Replacements in a minibinder designed against HutZ

The binder covered a patch of the heme utilization protein HutZ, from Oceanospirillales, where a helical stretch carrying leucines, glutamines and a lysine lay beside strand and loop residues. The starting design was a 78-residue minibinder that met this surface with its third and fourth helices and its C-terminal loop. All structures and binding effects described here were computed, and none was measured.

Target sequence, which may be one domain of the protein: MTDNHKPKGEELPPSAQFKAFLQTRNSLMLATLDSDGMPLASYAPCYCDQESFFVFLSELAPHTAPLLKGGALSILLIEDEAQCNNPFRRVRLSCQARVQPIVRESEHWAPLIAQLQQRLGKTVQLLKQLGDFHLFRITPTHGTFVSGFGHAYRVQGLDSQSLEAISGR

Starting binder sequence: MDILELVRRQLAGEDELREELKAALQEYARENPSEDATVALGDAMVGVLKEAKAQGVDPARVTSVKNHALYDSGFLPV

Co-folded model of the target and the binder:
Amino acid sequence: MTDNHKPKGEELPPSAQFKAFLQTRNSLMLATLDSDGMPLASYAPCYCDQESFFVFLSELAPHTAPLLKGGALSILLIEDEAQCNNPFRRVRLSCQARVQPIVRESEHWAPLIAQLQQRLGKTVQLLKQLGDFHLFRITPTHGTFVSGFGHAYRVQGLDSQSLEAISGR
Amino acid sequence: MDILELVRRQLAGEDELREELKAALQEYARENPSEDATVALGDAMVGVLKEAKAQGVDPARVTSVKNHALYDSGFLPV
């Protein structure tokens, strides 16, 4: 092993950067439409598997009604502002996505709630007792990943092997 | 007054206590910022609400007290 290998600023492959970014995200921003067709920005804590994000939302939150209807929405995941010294280079993923409710009667509900509790903490234990909280699967279709090294990539779903560099020319 | 007792009295119809309950919940959260403390009190309040429902308290009143204690107070963010 030689000393000429320095990890300072070395770039992981884009697929590894994408996976590492997703593994550190505990929340996402939602872009939905309200009943008047006006944009609605909001956020939710989330759990991420290999294909989808899962959120657990109160009926009282304005973003829940659009999600109960299902269909298309947009999401944004972005690195913490405190962890970034240049706001124009914040690591982020912006995707079009589809949402579907997961009803409490589904065999998938309890295991997914357990994953949310493990990821997000004991508050989920309290929330799952409240019948006015709804579980949603949010499945990205296509998006753009911006790495911390200034590179932008197209991505299909959450497939780290689908990353394609976006050329300025 | 005890937070759980305030919840029980509102379930019994004493709506004049709503601001006292809200203030007590906000003070509890300020003094007990941990997730464990939030879950412990939340579980206890849900238990009182479930018991009231089982004892035949008007469902609309149970929902109103639930929304006030858990959400309008700021105890759980929505």

The first mutant had methionine in place of Asp43 and isoleucine in place of Leu76. From the binder's third helix, Asp43 had hydrogen-bonded to the target's Gln125 and Gln129, while Leu76, in the terminal loop, had rested against the target's Leu126 and Leu127. The mutant ranked better than the starting design and became the running best. Met43 lay against the target's Leu126 and Gln129, and Ile76 kept both leucine contacts. Elsewhere in the binder, Lys50 gained a hydrogen bond to Gln129 and Tyr71 reached the target's Leu130, while Val46 lost touch with Gln129. A nonpolar side chain may have suited the edge of the leucine patch better than a carboxylate, but neither replacement was tested alone.

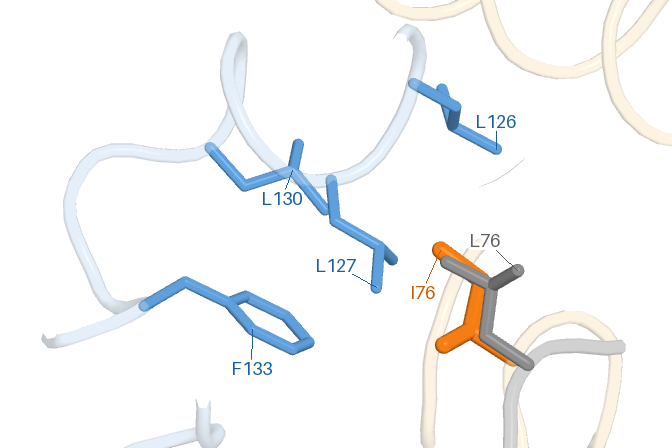
Isoleucine in place of Leu76 near the target's Leu126, Leu127, Leu130 and Phe133, with the old side chain gray, the new one orange and target residues blue. Each close-up shows one of several predicted models, with close polar atoms joined by dashes; the text goes by what most predictions agree on, which may be fewer bonds.

Next came tryptophan in place of Gly42, a third-helix residue that had only grazed the target's Leu126. This mutant ranked far worse than the running best, and no reliable bound arrangement emerged. Glycine has no side chain, and the helix probably passed too close to the target here to admit an indole ring.

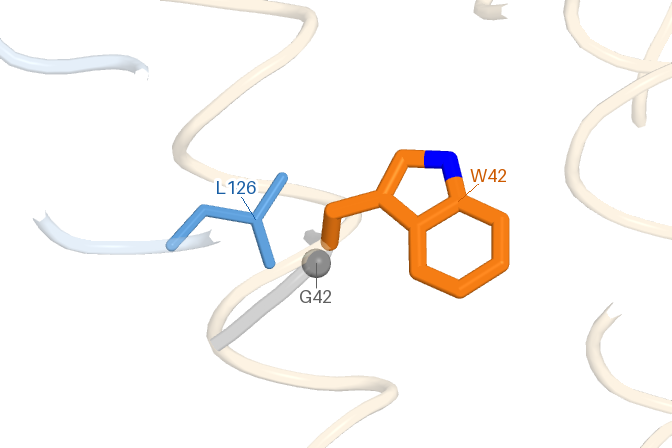
Tryptophan in place of Gly42, with the target's Leu126.

Another mutant combined methionine in place of Glu35 with asparagine in place of Val39. At the start of the third helix, Glu35 had hydrogen-bonded to the backbone of the target's Lys122 and Thr123 and to the Thr123 side chain, and both it and Val39 had leaned on Lys122. The calculation strongly disfavored the pair and could not place the binder with confidence. Methionine cannot reproduce a carboxylate's hydrogen bonds, and asparagine is a poor partner for the hydrocarbon stem of a lysine, so either could have been responsible.

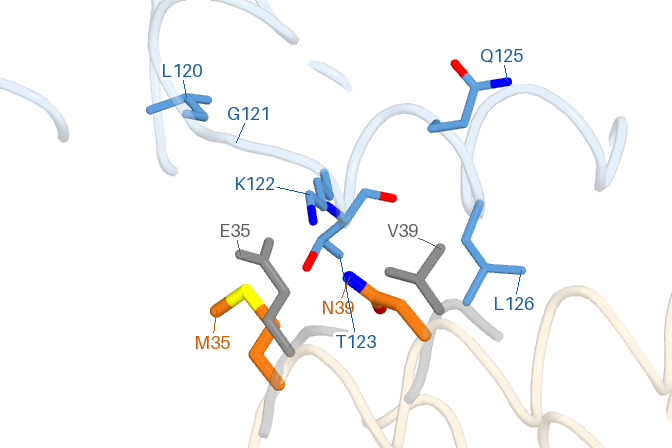
Methionine in place of Glu35 and asparagine in place of Val39, with the target's Leu120 to Thr123, Gln125 and Leu126.

Glutamine in place of Glu35 was then paired with threonine in place of Val78. Glu35 had made the hydrogen bonds just described, and Val78, the binder's C-terminal residue, had touched the target's Ser58 and Leu60. Predicted affinity was lower than for the running best. Gln35 kept the hydrogen bonds, added one to the target's Leu120 backbone and lay against Gly121 instead of Lys122. Thr78 kept the valine's partners, and the binder's Ile76 reached the target's Phe133. The contacts did not explain the decline, though losing the charge near Lys122 or bringing a hydroxyl up to Leu60 might have contributed.

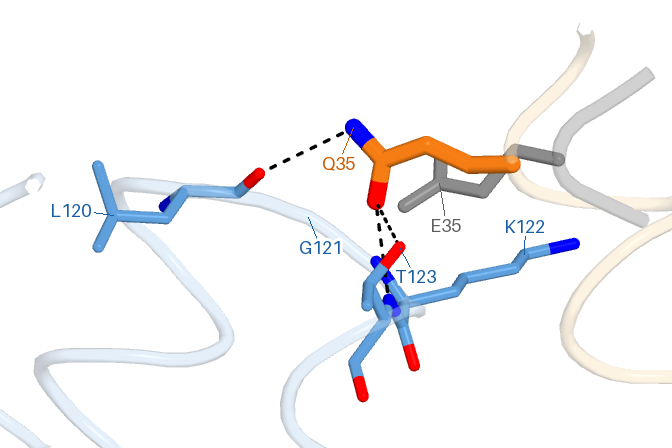
Glutamine in place of Glu35, with the target's Leu120, Gly121, Lys122 and Thr123.

The following mutant carried lysine in place of Leu70 and valine in place of Ile76. Leu70, on the fourth helix, had sat against the target's Leu130, and Ile76 against its Leu126 and Leu127. The predicted effect was strongly negative, and the model of the complex was too uncertain to read. The pair brought a charge to the leucine patch and shortened a side chain that covered it; both were plausible costs, and they could not be separated.

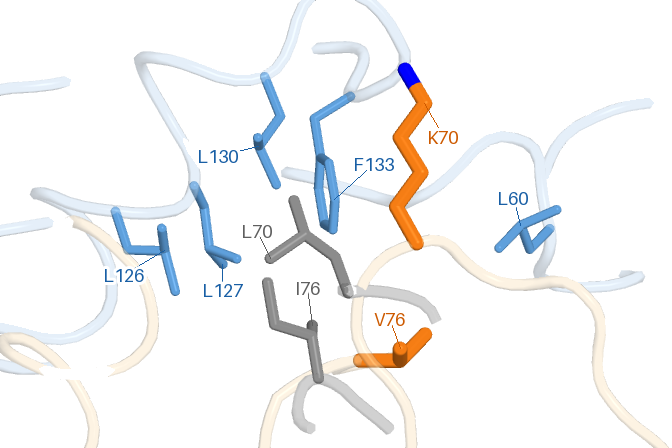
Lysine in place of Leu70 and valine in place of Ile76, with the target's Leu60, Leu126, Leu127, Leu130 and Phe133.

Asparagine in place of Glu35 altered only the residue hydrogen-bonded to the target's Lys122 and Thr123. This mutant was expected to be a weaker binder than the running best. Asn35 made no lasting contact with the target, although the binder's Met43 picked up the target's Gln125. Asparagine is shorter than glutamate and uncharged, and it apparently could not reach the backbone groups that glutamate had held.

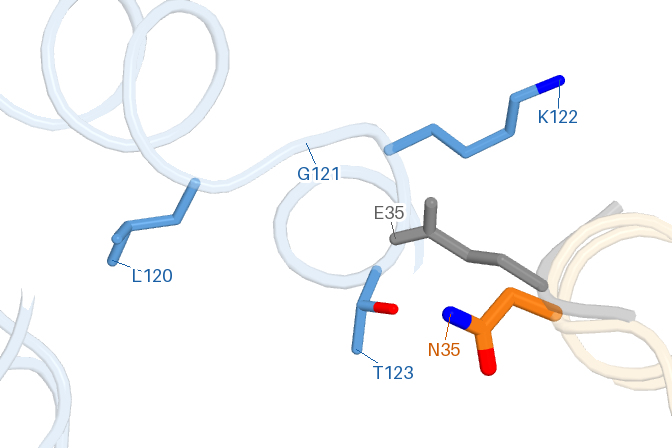
Asparagine in place of Glu35, with the target's Leu120, Gly121, Lys122 and Thr123.

Leucine in place of Val78 changed the terminal residue that lay against the target's Ser58 and Leu60. The calculation favored it, and it was carried forward in the running best. Leu78 had the same partners, while the binder's Tyr71 lost its contact with the target's Leu130. No new contact accounted for the gain, but the longer nonpolar side chain may have fitted against Leu60 more fully.

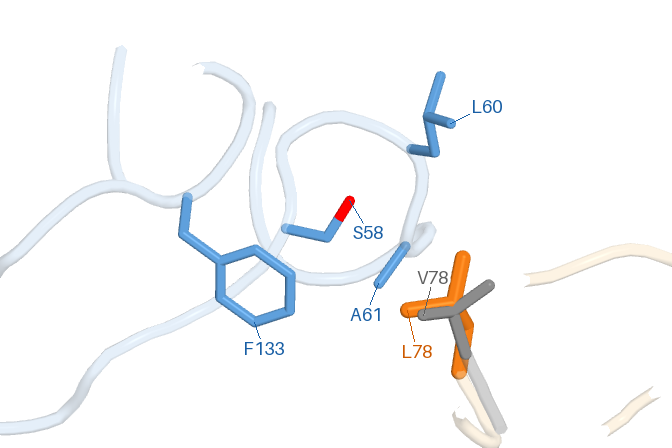
Leucine in place of Val78, with the target's Ser58, Leu60, Ala61 and Phe133.

Phenylalanine in place of Leu70 returned to the position facing the target's Leu130. Predicted affinity was higher, and this mutant became the running best. Phe70 spanned the target's Leu126 and Leu130. The binder's Lys66 gained a hydrogen bond to the Leu130 backbone and Tyr71 regained its contact with that residue, while Ile76 gave up Leu126. The broad ring probably covered the neighboring leucines more completely than leucine had.

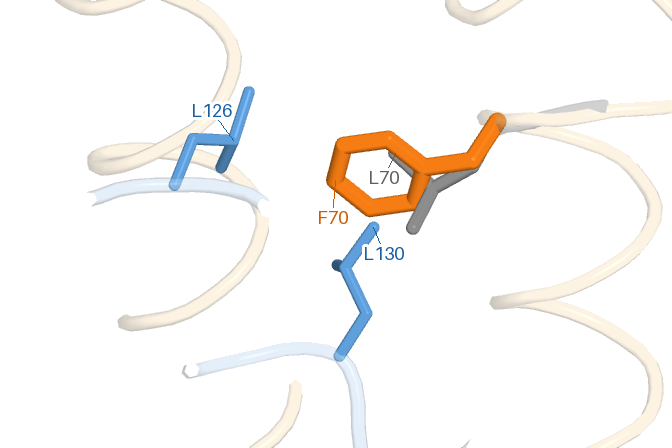
Phenylalanine in place of Leu70, with the target's Leu126 and Leu130.

The same position was then given valine in place of Phe70, whose ring had touched the target's Leu126 and Leu130. The mutant ranked worse than the running best. Val70 reached only Leu130; the binder's Ile76 returned to Leu126, and Leu78 slipped away from the target's Ser58. Being nonpolar was evidently not enough, and valine was probably too small to bridge the leucines.

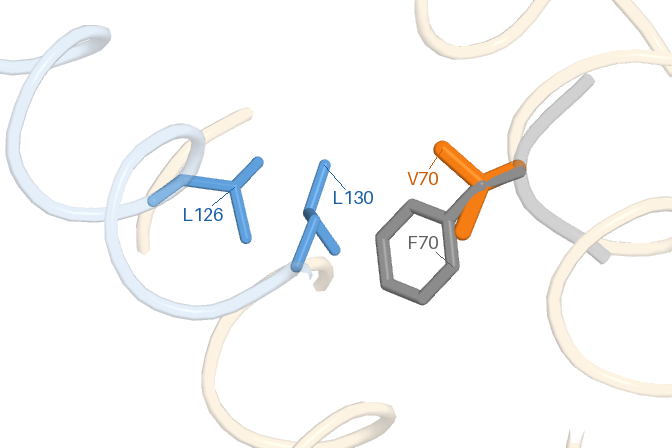
Valine in place of Phe70, with the target's Leu126 and Leu130.

Leucine in place of Phe75 altered a terminal-loop residue that had no persistent contact with the target. Predicted affinity was essentially unchanged, and the replacement was not kept. Leu75 also stayed clear of the target, which suggested that the ring there mattered little to the interface.

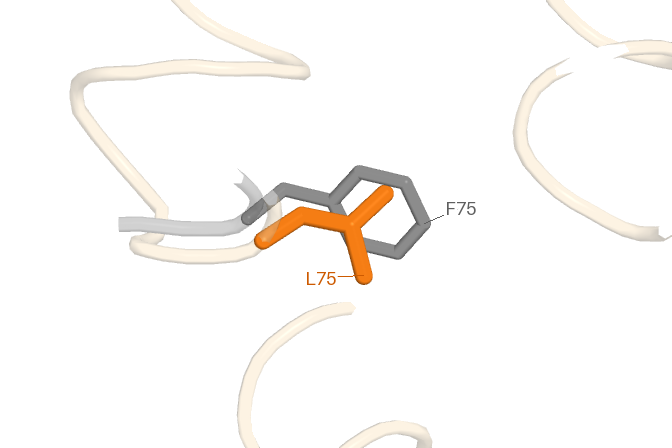
Leucine in place of Phe75, with no target residue near enough to be drawn.

Isoleucine in place of Leu41 changed a third-helix residue that had not engaged the target. The predicted effect was negative. Ile41 did not engage it either, yet the binder's Tyr71 lost the target's Leu130 and Leu78 lost Ser58. Isoleucine branches close to the backbone and may have disturbed the binder's own packing, shifting residues that did meet the target.

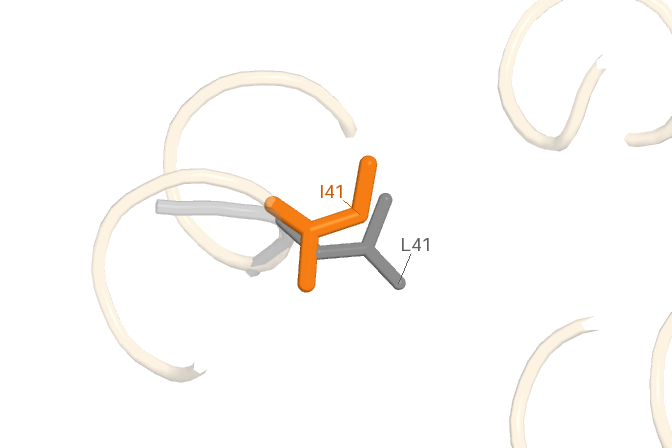
Isoleucine in place of Leu41, with no target residue within drawing range.

Proline in place of Glu19 fell in the second helix, where the glutamate had been away from the interface. This mutant was disfavored by the calculation. Pro19 remained out of contact; the binder's Lys66 lost its hydrogen bond to the target's Leu130 backbone, and Asn67 settled against the target's Leu60. Proline lacks the amide hydrogen used in helical bonding, so strain in the fold was a plausible cause.

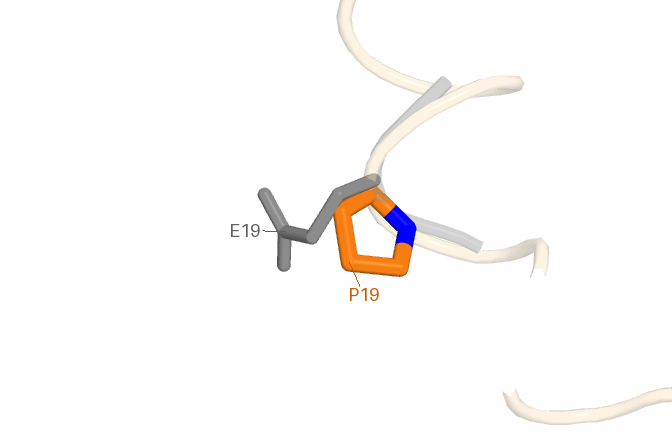
Proline in place of Glu19, with no target residue close by.

Alanine in place of Gln55 trimmed a third-helix side chain that had no regular partner on the target. The mutant ranked about level with the running best and was not carried forward. Ala55 had no partner either, and since alanine sits comfortably in helices, the fold was probably undisturbed.

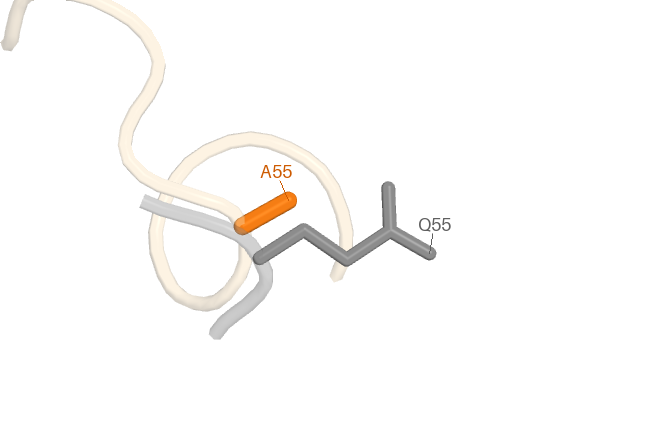
Alanine in place of Gln55, with no target residue near enough to appear.

Tryptophan in place of Val39 enlarged a side chain that had leaned on the target's Lys122. The result was expected to be a weaker binder. Trp39 kept Lys122 and both touched and hydrogen-bonded to the target's Gln125, while the binder's Lys66 came to rest against the target's Leu130. These added contacts did not explain the outcome; the bulky ring may have fitted awkwardly where valine had sufficed.

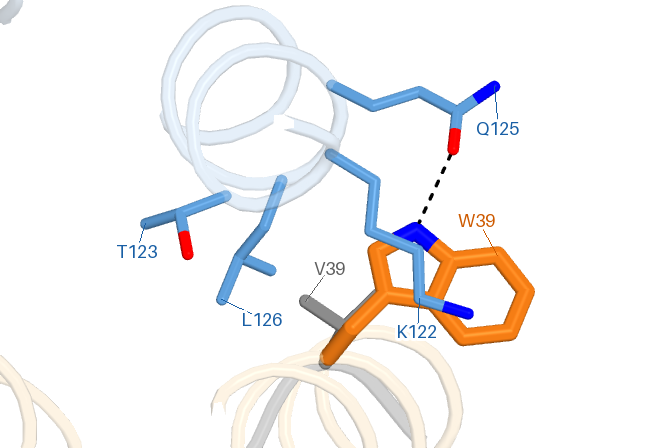
Tryptophan in place of Val39, with the target's Lys122, Thr123, Gln125 and Leu126.

Serine in place of Phe70 replaced the ring lying across the target's Leu126 and Leu130. Predicted affinity was far lower, and the calculation found no dependable binding position. A small polar side chain would leave those leucines uncovered. Together with the valine, leucine and phenylalanine results, this suggested that the position depended on nonpolar bulk.

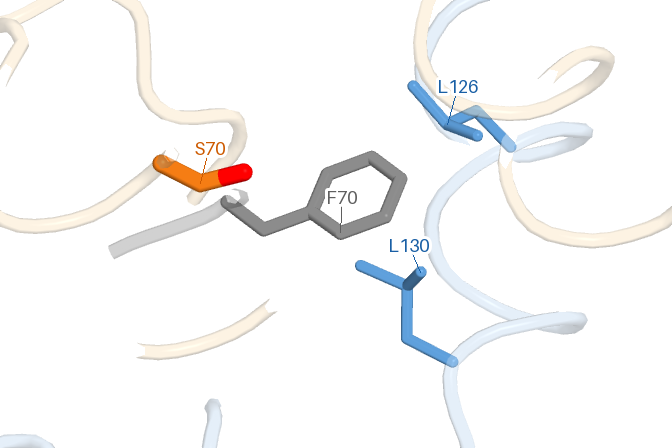
Serine in place of Phe70, laid onto the earlier design's pose, with the target's Leu126 and Leu130.

Tyrosine in place of Asn67 changed a fourth-helix residue that had just brushed the target's Leu60. It ranked worse than the running best. Tyr67 lay against Leu60 and hydrogen-bonded to the target's Glu59, but the binder's Tyr71 lost the target's Leu130. The new ring may have gained its contacts at the expense of that neighbor, one helical turn away.

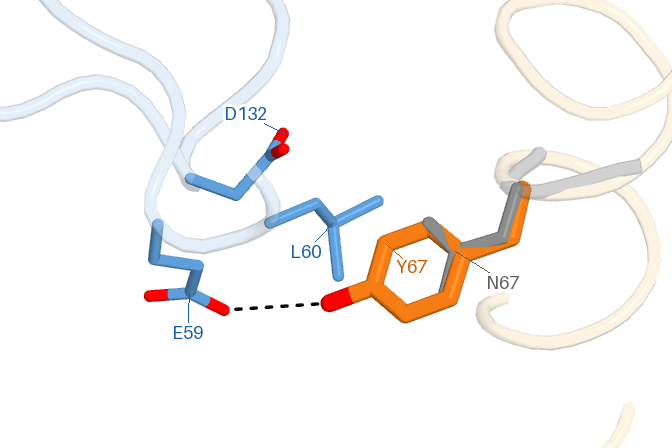
Tyrosine in place of Asn67, with the target's Glu59, Leu60 and Asp132.

Phenylalanine in place of His68 was combined with threonine in place of Ser73, both at fourth-helix positions without sustained target contact. The predicted effect was about neutral, and the running best was retained. Neither new side chain engaged the target, which probably explained why so little changed.

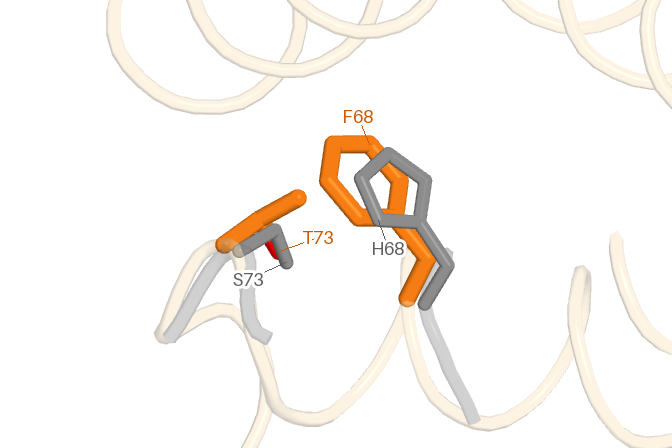
Phenylalanine in place of His68 and threonine in place of Ser73, with no target residue close enough to be drawn.

The best design overall carried methionine in place of Asp43, phenylalanine in place of Leu70, isoleucine in place of Leu76 and leucine in place of Val78. It ranked far better than the starting design, and its interface was predicted with confidence.

Final binder sequence: MDILELVRRQLAGEDELREELKAALQEYARENPSEDATVALGMAMVGVLKEAKAQGVDPARVTSVKNHAFYDSGFIPL

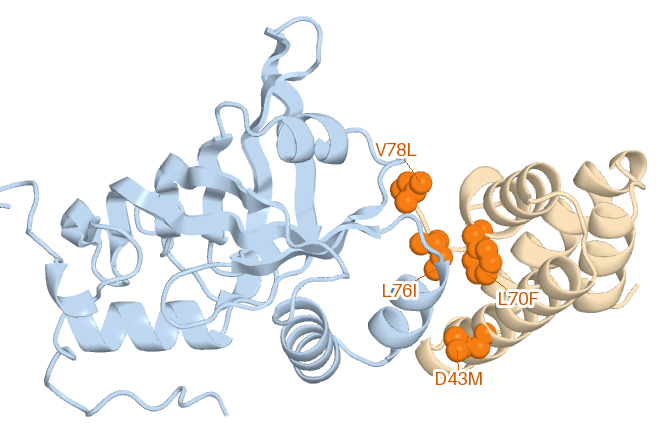
The final complex, with the target pale blue, the binder pale orange and the side chains that differ from the start as orange spheres.

The predictions favored a binder that covered the target's leucines with nonpolar side chains. The clearest preference was for a large one at binder position 70, where phenylalanine spanned Leu126 and Leu130. Leucine at position 78 was preferred to valine against the target's Ser58 and Leu60. Met43 and Ile76, favored as a pair, covered the target's Leu126 and Leu127 respectively. The binder's Tyr71 was never varied, but lay against the target's Leu60, Leu130 and Phe133 and hydrogen-bonded to Asp132.

Around that patch, the predictions favored keeping glutamate at binder position 35 for the target's Lys122 backbone and Thr123, with a compact valine at position 39. The remaining contacts went untested: the binder's Asp36 and Lys66 formed salt bridges with the target's Lys122 and Asp132 respectively, and its Val46 and Lys50 met Gln129. The calculation disfavored small or polar side chains at binder position 70 and large rings at positions 39, 42 and 67, even where a ring added contacts. It also disfavored proline at position 19 and isoleucine at position 41, which suggested that the helices supporting the interface were best left undisturbed.